Engineer: The target is flagellar protein FliT from Methylogaea oryzae: MRVAEESALSERVGRVLELSSRALALASGEESGQWEALAEVVAERQSAIESVFALPLVESDFPKVREMAESIRETDAEIFLLVKQKKQSIAQQSVALALGQLARSAYLASENDNL

The starting minibinder is: MSIKKLKEKKKEAKKVLKKLMKAVKKFKKSGGNPEIAQELLEILEEFLDIADDWLEIFDDLLSDDDDDDDDD

Predicted structure:
């Protein structure tokens, strides 16, 4: 009851925290491929979190689970901010790209007389 | 009561997670289309909000919420 269950809890909590760290690192990156990896890591972390709460938790386990939850929420606050910044950056790039495409289309339309 | 709220939030999290994985596939197929990237990141934000709510409810369940009901 005690040692094997505590070991399983520690292992599952450790996995959650590892995935949280990896998610933050991916959120900090600039490459678009990292958004796919970020989504996959967050999904995997959700499964790992659920596996922690699938254990038959007793009151002596609660401090560790609470520490895990606090760590996740702190990390996710940073990830949320970074994701918001990436959304804003993409929106700015999309506007700039659309304006460039509009100008190019207008230019090409005026050039159609030669084709 | 709190367990019921937790199960409801877990269900919401799973639903949004499915949306997230579909958006990842759509983004890959598009070759990185920025409008689809925006959609993907919006769903990821939604997921992080729900996950945070889920953990907050669970933290309340594990800590002091039953003591507050006893009040004196």

Analyst: All structures and outcomes here are a model's predictions, not laboratory measurements.

Engineer: What happens when the binder takes Val24 to Ala, Glu42 to Met and Leu48 to Ile?

Analyst: Predicted affinity decreases, so the start remains the running best. The pose shifts, and Met42 loses target Lys87. Leu48 lies against target Asp76, Ile79 and Phe80, whereas Ile keeps only Phe80, perhaps because it branches closer to the backbone.

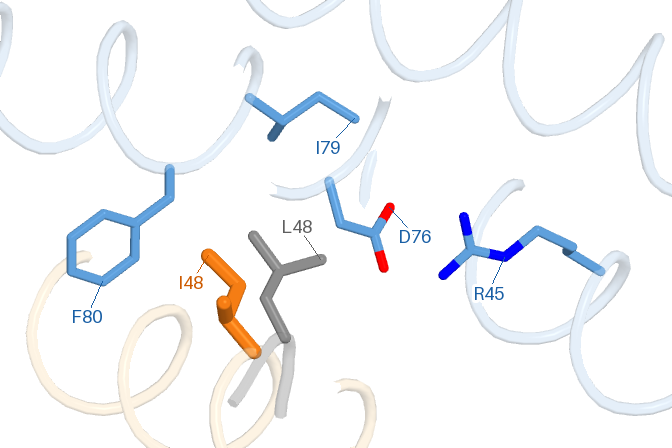
Leu48 to Ile near target Asp76, Ile79 and Phe80, with the old side chain gray, the new one orange and target residues blue. Here and below, any dashes link polar atoms that lie close in one sampled model; the text follows the consensus of the predictions, so the two can differ.

Engineer: What about Lys11 to Asn, Gln38 to Glu and Phe47 to Leu?

Analyst: Predicted affinity decreases. In a different pose, position 38 loses its hydrogen bond to the backbone of target Lys87, and position 47 trades target Val42 and Gln46 for Ile49 and Phe53. Position 11 makes no lasting contact either way.

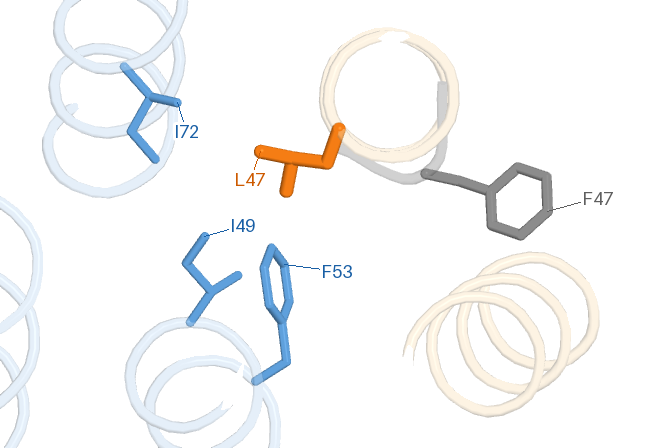
Phe47 to Leu near target Ile49, Phe53 and Ile72, with the old binder overlaid on the new pose.

Engineer: And Phe27 to Leu, Gln38 to Glu and Ser63 to Asp?

Analyst: Again predicted affinity decreases, with a different pose. None of the new residues holds the target. Losing Phe27's broad ring against target Ser32, Trp35 and Glu36 may contribute.

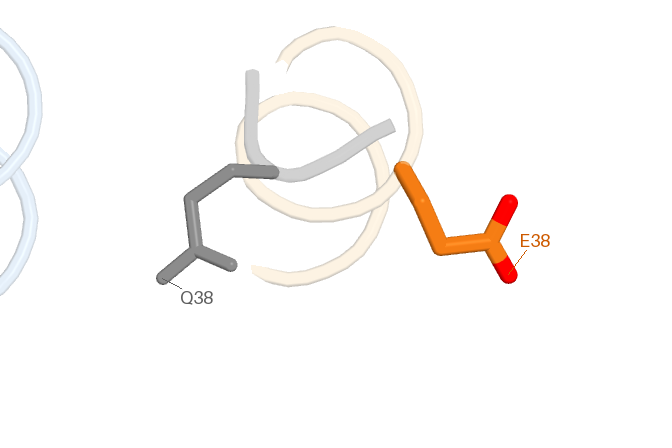
Gln38 to Glu, with the old binder overlaid on the new pose and no target residue near enough to draw.

Engineer: Suppose Phe27 to Leu comes with Phe58 to Tyr?

Analyst: Predicted affinity decreases. The original rings meet target Trp35 and Phe53 respectively, but the variant cannot be placed reliably, so contacts offer no explanation.

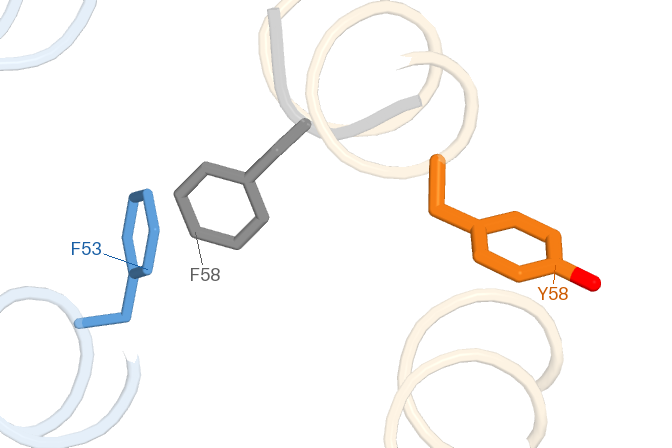
Phe58 to Tyr near target Phe53, with the variant overlaid on the earlier pose.

Engineer: How do Ala37 to Leu and Leu55 to Met fare?

Analyst: Predicted affinity increases greatly, making this the running best. Ala37 only grazes target Trp35 and Ile90, while Leu rests against both, plausibly burying more hydrophobic surface. Flexible Met55 keeps target Ala69, Ile72 and Arg73. Neither substitution can be credited alone.

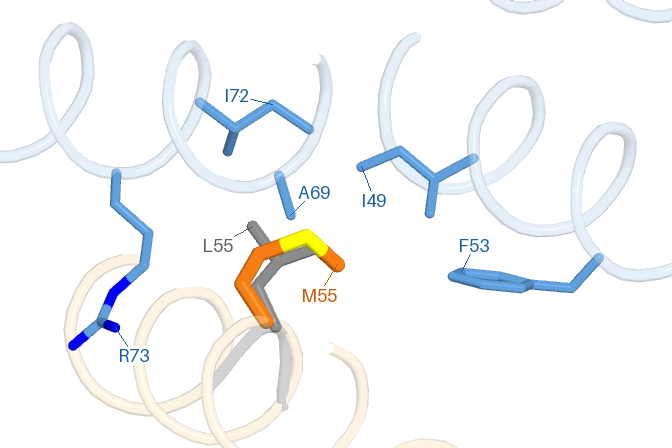
Leu55 to Met among target Ile49, Phe53, Ala69, Ile72 and Arg73.

Engineer: From there, what about Leu48 to Lys, Met55 to Leu and Leu62 to Glu?

Analyst: Predicted affinity decreases and the pose shifts. Lys48 leaves target Ile79 and Phe80, Leu55 misses target Ile72, and Glu62 leaves target Phe62, Val65 and Arg66. Charges probably suit these largely nonpolar patches poorly.

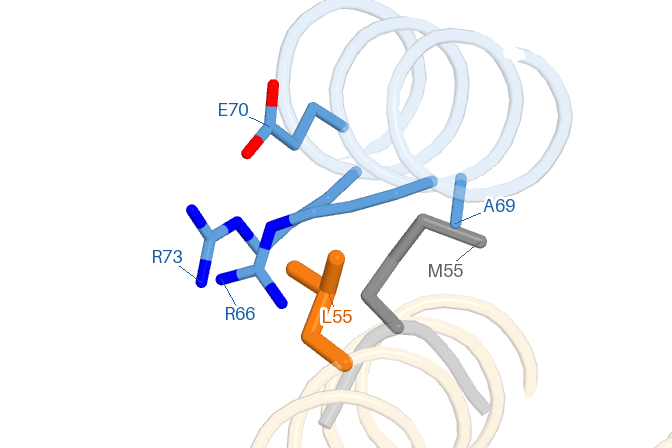
Met55 to Leu near target Arg66, Ala69, Glu70 and Arg73, with the old binder overlaid on the new pose.

Engineer: What do Lys10 to Gln, Leu37 to Ile and Glu45 to Ile do?

Analyst: They bring a large decrease in predicted affinity. Gln10 gains a hydrogen bond to target Glu50, and Ile37 keeps Leu's partners. Ile45 still touches target Phe80 and Val83 but cannot form Glu45's salt bridge with target Lys87, a possible cost even though binder Glu42 now makes one.

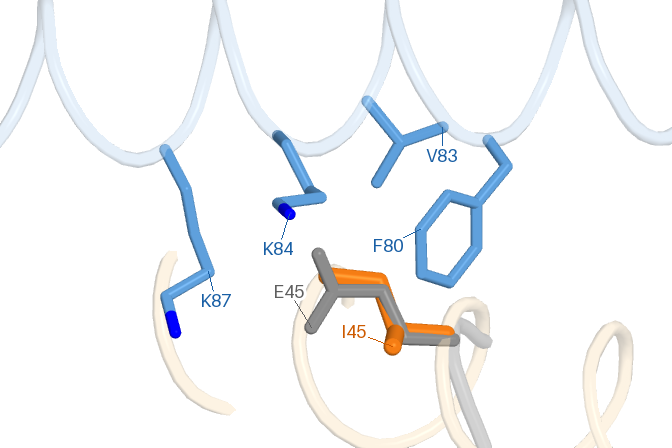
Glu45 to Ile near target Phe80, Val83, Lys84 and Lys87.

Engineer: How about Leu41 to Tyr, Phe58 to Thr and Leu62 to Trp?

Analyst: Predicted affinity decreases sharply, which the contacts don't readily explain. Tyr41 adds a hydrogen bond to target Trp35, and Trp62 keeps Leu's partners. Thr58 swaps target Val65 for Ala69 and may cover target Phe53 less well than a ring.

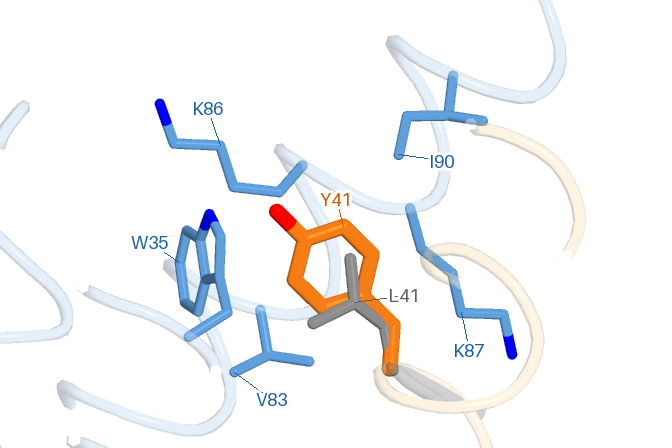
Leu41 to Tyr among target Trp35, Val83, Lys86, Lys87 and Ile90.

Engineer: And Lys10 to Ile, Glu42 to Phe and Leu62 to Val?

Analyst: The decrease in predicted affinity is large. The binder sits differently, with position 10 moving from target Glu50 to Ala43 and Gln46. Phe42 loses target Lys87, and Val62, perhaps too short, loses the patch around target Phe62.

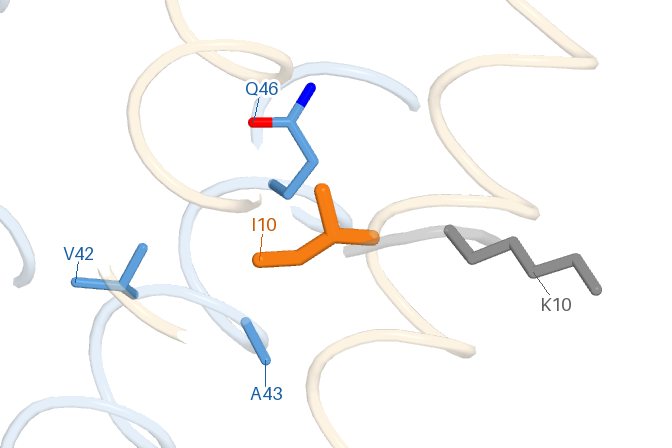
Lys10 to Ile near target Val42, Ala43 and Gln46, with the old binder overlaid on the new pose.

Engineer: What follows from Leu37 to Ala, Leu40 to Val and Trp54 to Phe?

Analyst: Predicted affinity decreases. Ala37 no longer reaches target Ile90, Phe54 gives up target Gln46, and position 40 still just brushes target Trp35. The smaller side chains probably fill the interface less well.

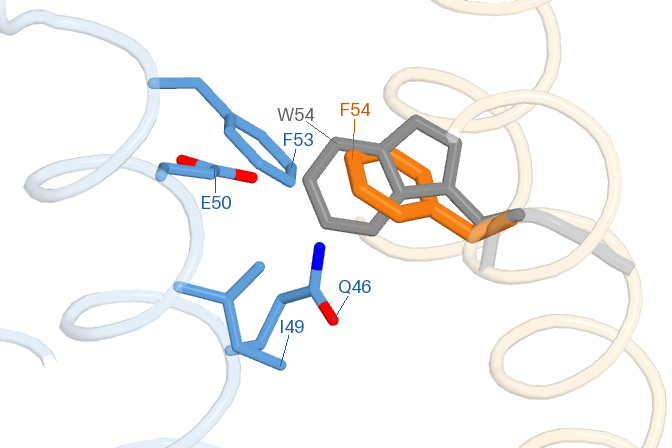
Trp54 to Phe near target Gln46, Ile49, Glu50 and Phe53.

Engineer: What about Leu17 to Phe with Phe58 to Glu?

Analyst: Predicted affinity decreases steeply. In a different pose, position 17 leaves target Ala43 and Gln46 for Glu50, and position 58 leaves target Phe53 and Val65 for Phe62. A carboxylate is probably a poor replacement for a ring on that hydrophobic surface.

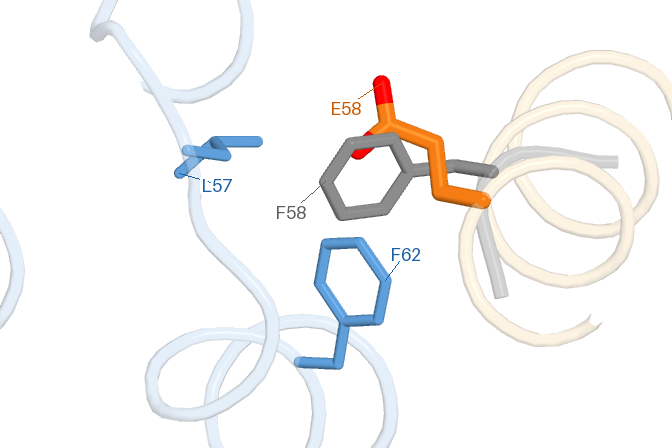
Phe58 to Glu near target Leu57 and Phe62, with the old binder overlaid on the new pose.

Engineer: And Leu20 to Trp with Pro34 to Ala?

Analyst: Predicted affinity decreases greatly. Trp20 adds target Leu38 to Ala39, but its bulk may displace the binder's first helix, where Lys28 loses its salt bridge to target Glu40. Position 34 also loses a faint contact with target Ile90.

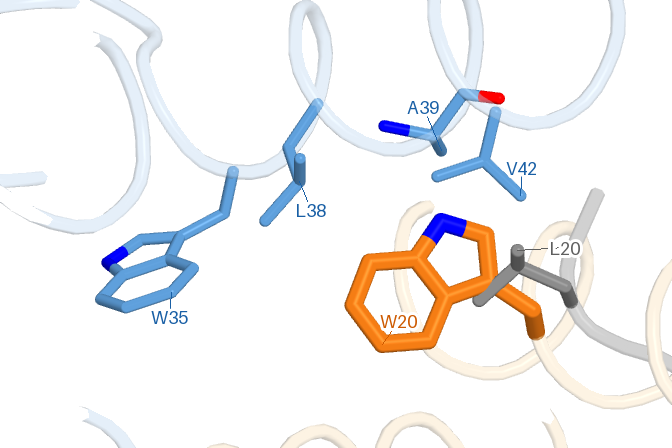
Leu20 to Trp near target Trp35, Leu38, Ala39 and Val42.

Engineer: How do Leu37 to Ile, Asp49 to Arg and Leu62 to Glu compare?

Analyst: They give a large decrease in predicted affinity. Ile37 keeps its partners, and position 49 loses only a slight touch on target Phe80. Glu62 forms a salt bridge with target Arg66 but loses target Val65, so the charge pair may not repay the lost hydrophobic contact.

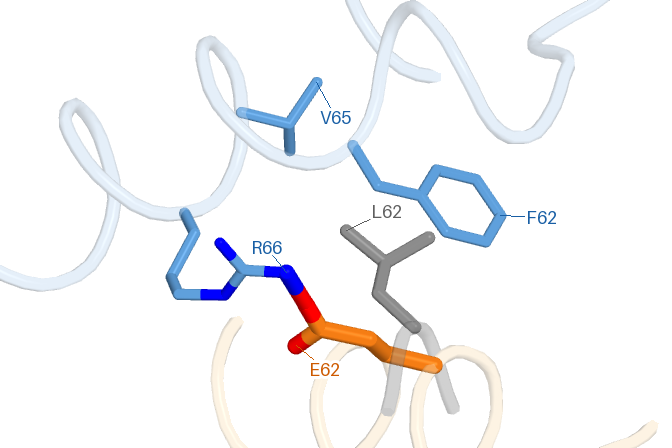
Leu62 to Glu near target Phe62, Val65 and Arg66.

Engineer: What about Phe47 to Val, Leu48 to Ser and Leu62 to Arg?

Analyst: Predicted affinity decreases heavily, and the pose shifts. Val47 leaves target Val42 and Gln46, Ser48 holds nothing, and Arg62 keeps only target Phe62. Shrinking positions 47 and 48 probably hollows out the middle of the interface.

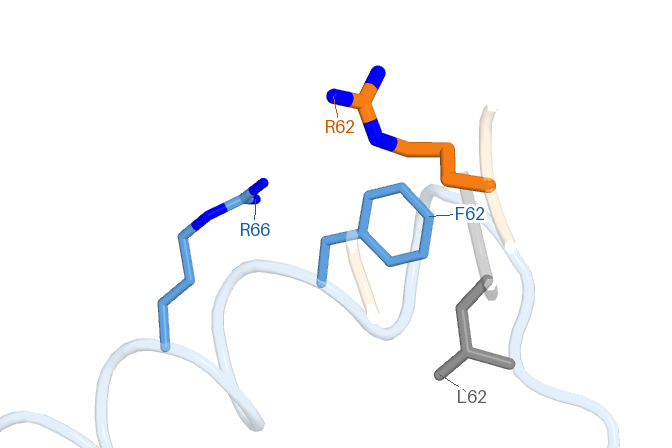
Leu62 to Arg near target Phe62 and Arg66, with the old binder overlaid on the new pose.

Engineer: And Glu42 to Asp, Asp59 to Ile and Asp65 to Val?

Analyst: Predicted affinity increases, and this becomes the running best. Asp42 forms a salt bridge with target Lys87. Ile59 gives up one with target Arg66, but removes a negative charge beside target Glu70 and rests against target Arg66, Ala69 and Glu70. Val65 newly meets target Glu59 and Phe62. Less repulsion and more nonpolar contact may both help.

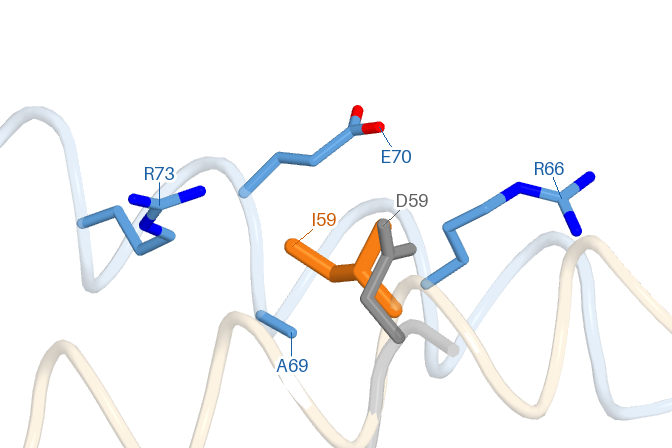
Asp59 to Ile near target Arg66, Ala69, Glu70 and Arg73.

Engineer: On that design, what about Glu45 to Asp, Asp52 to Gly and Leu62 to Asp?

Analyst: Predicted affinity decreases. Shorter Asp45 keeps the salt bridge to target Lys87 but loses target Val83. Gly52 forfeits the bridge to target Arg73 and may loosen the helix. Asp62 pairs with target Arg66 but loses target Val65.

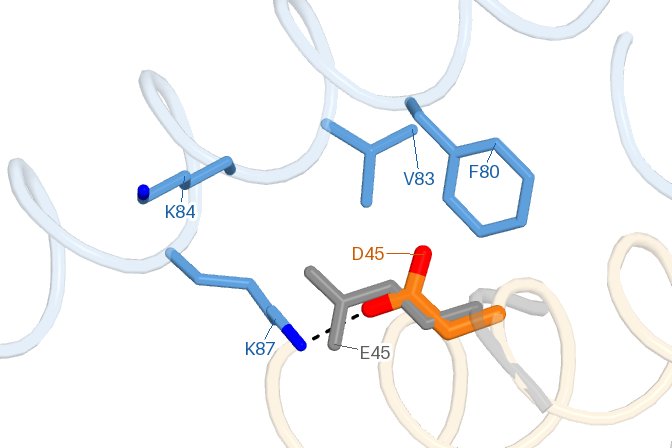
Glu45 to Asp near target Phe80, Val83, Lys84 and Lys87.

Engineer: How about Leu20 to Lys, Phe47 to Ile and Leu48 to Phe?

Analyst: There is a large decrease in predicted affinity. Lys20 loses target Ala39, and Ile47 merely skims target Val42. Phe48 reaches target Leu38 and Val42 but leaves Phe80, so relocating the ring apparently doesn't compensate.

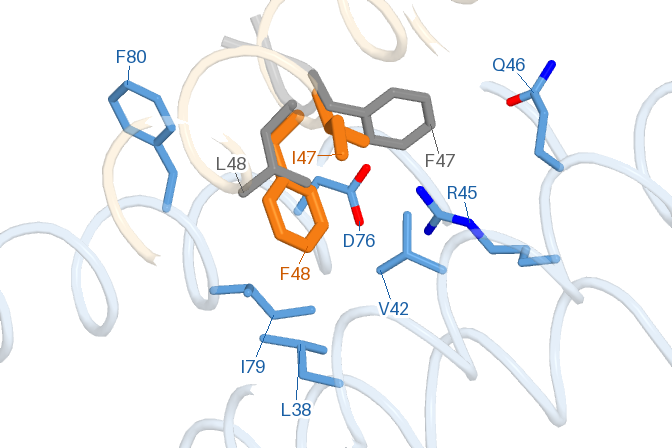
Leu48 to Phe and Phe47 to Ile near target Leu38, Val42, Gln46, Ile79 and Phe80.

Engineer: And Leu17 to Phe, Glu45 to Lys and Phe47 to Tyr?

Analyst: Predicted affinity decreases sharply. Phe17 and Tyr47 both lose target Gln46. Lys45 keeps only target Phe80, and replacing the salt bridge to target Lys87 with a like charge plausibly hurts.

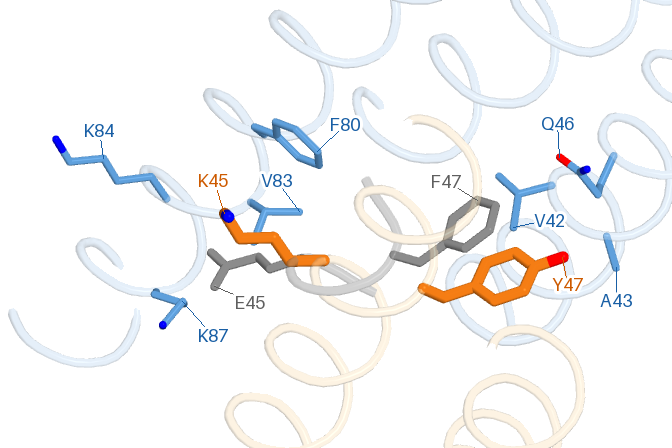
Glu45 to Lys and Phe47 to Tyr near target Val42, Gln46, Phe80 and Lys87.

Engineer: What about Lys10 to Thr, Phe47 to Tyr and Leu62 to Ile?

Analyst: Predicted affinity increases, giving a new running best. Thr10 has little contact with target Glu50. Tyr47 now keeps target Val42 and Gln46 and adds a hydrogen bond to the latter, suggesting that the previous step's loss depended on its companion substitutions. Ile62 stays against target Phe62 and Arg66, and binder Ser63 gains a hydrogen bond to that arginine. No single substitution is isolated.

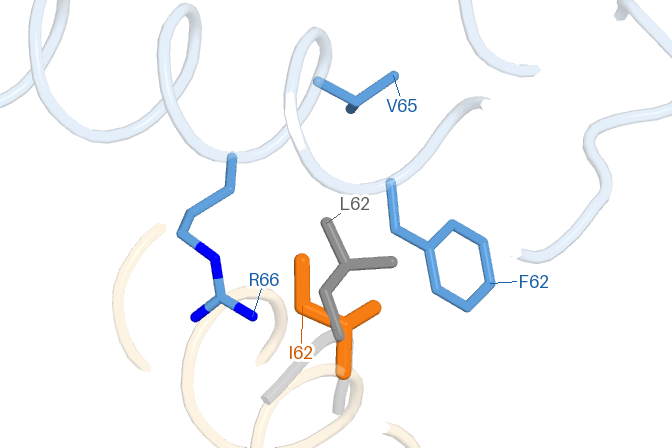
Leu62 to Ile near target Phe62, Val65 and Arg66.

Engineer: Which design is best overall?

Analyst: That one, with a confidently modelled interface and predicted affinity far above the start. It carries Thr10, Leu37, Asp42, Tyr47, Met55, Ile59, Ile62 and Val65: MSIKKLKEKTKEAKKVLKKLMKAVKKFKKSGGNPEILQELLDILEEYLDIADDWMEIFIDLISDVDDDDDDD

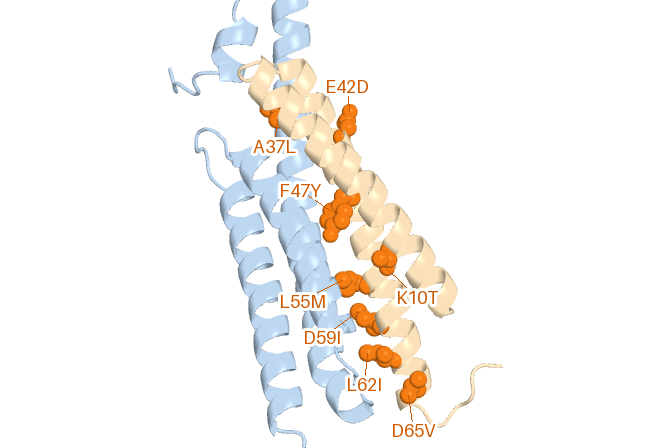
The final complex, with the target pale blue, the binder pale orange and side chains that differ from the start as orange spheres.

Engineer: What does this target want from a binder?

Analyst: The predictions favor a long, mostly hydrophobic face on the binder's second helix, though grouped substitutions leave individual preferences tentative. That means leucines at 37 and 41 by target Trp35, Leu48 by target Ile79 and Phe80, Met55 by target Ile72, and aliphatic residues at 59, 62 and 65 along the target's Glu59 to Glu70 stretch. Rings suit 47, by target Gln46, and 54 and 58, by target Phe53. On the binder's first helix, Leu17, Leu20 and Phe27 cover target Ala43, Ala39 and Glu36.

Favored charge pairs join binder Asp42 and Glu45 to target Lys87, binder Asp52 to target Arg73, and binder Lys28 to target Glu40. The predictions argue against charges at binder positions 20, 48, 58 and 62, extra bulk at 17 and 20, losing the ring at 47, and removing the acid at 45.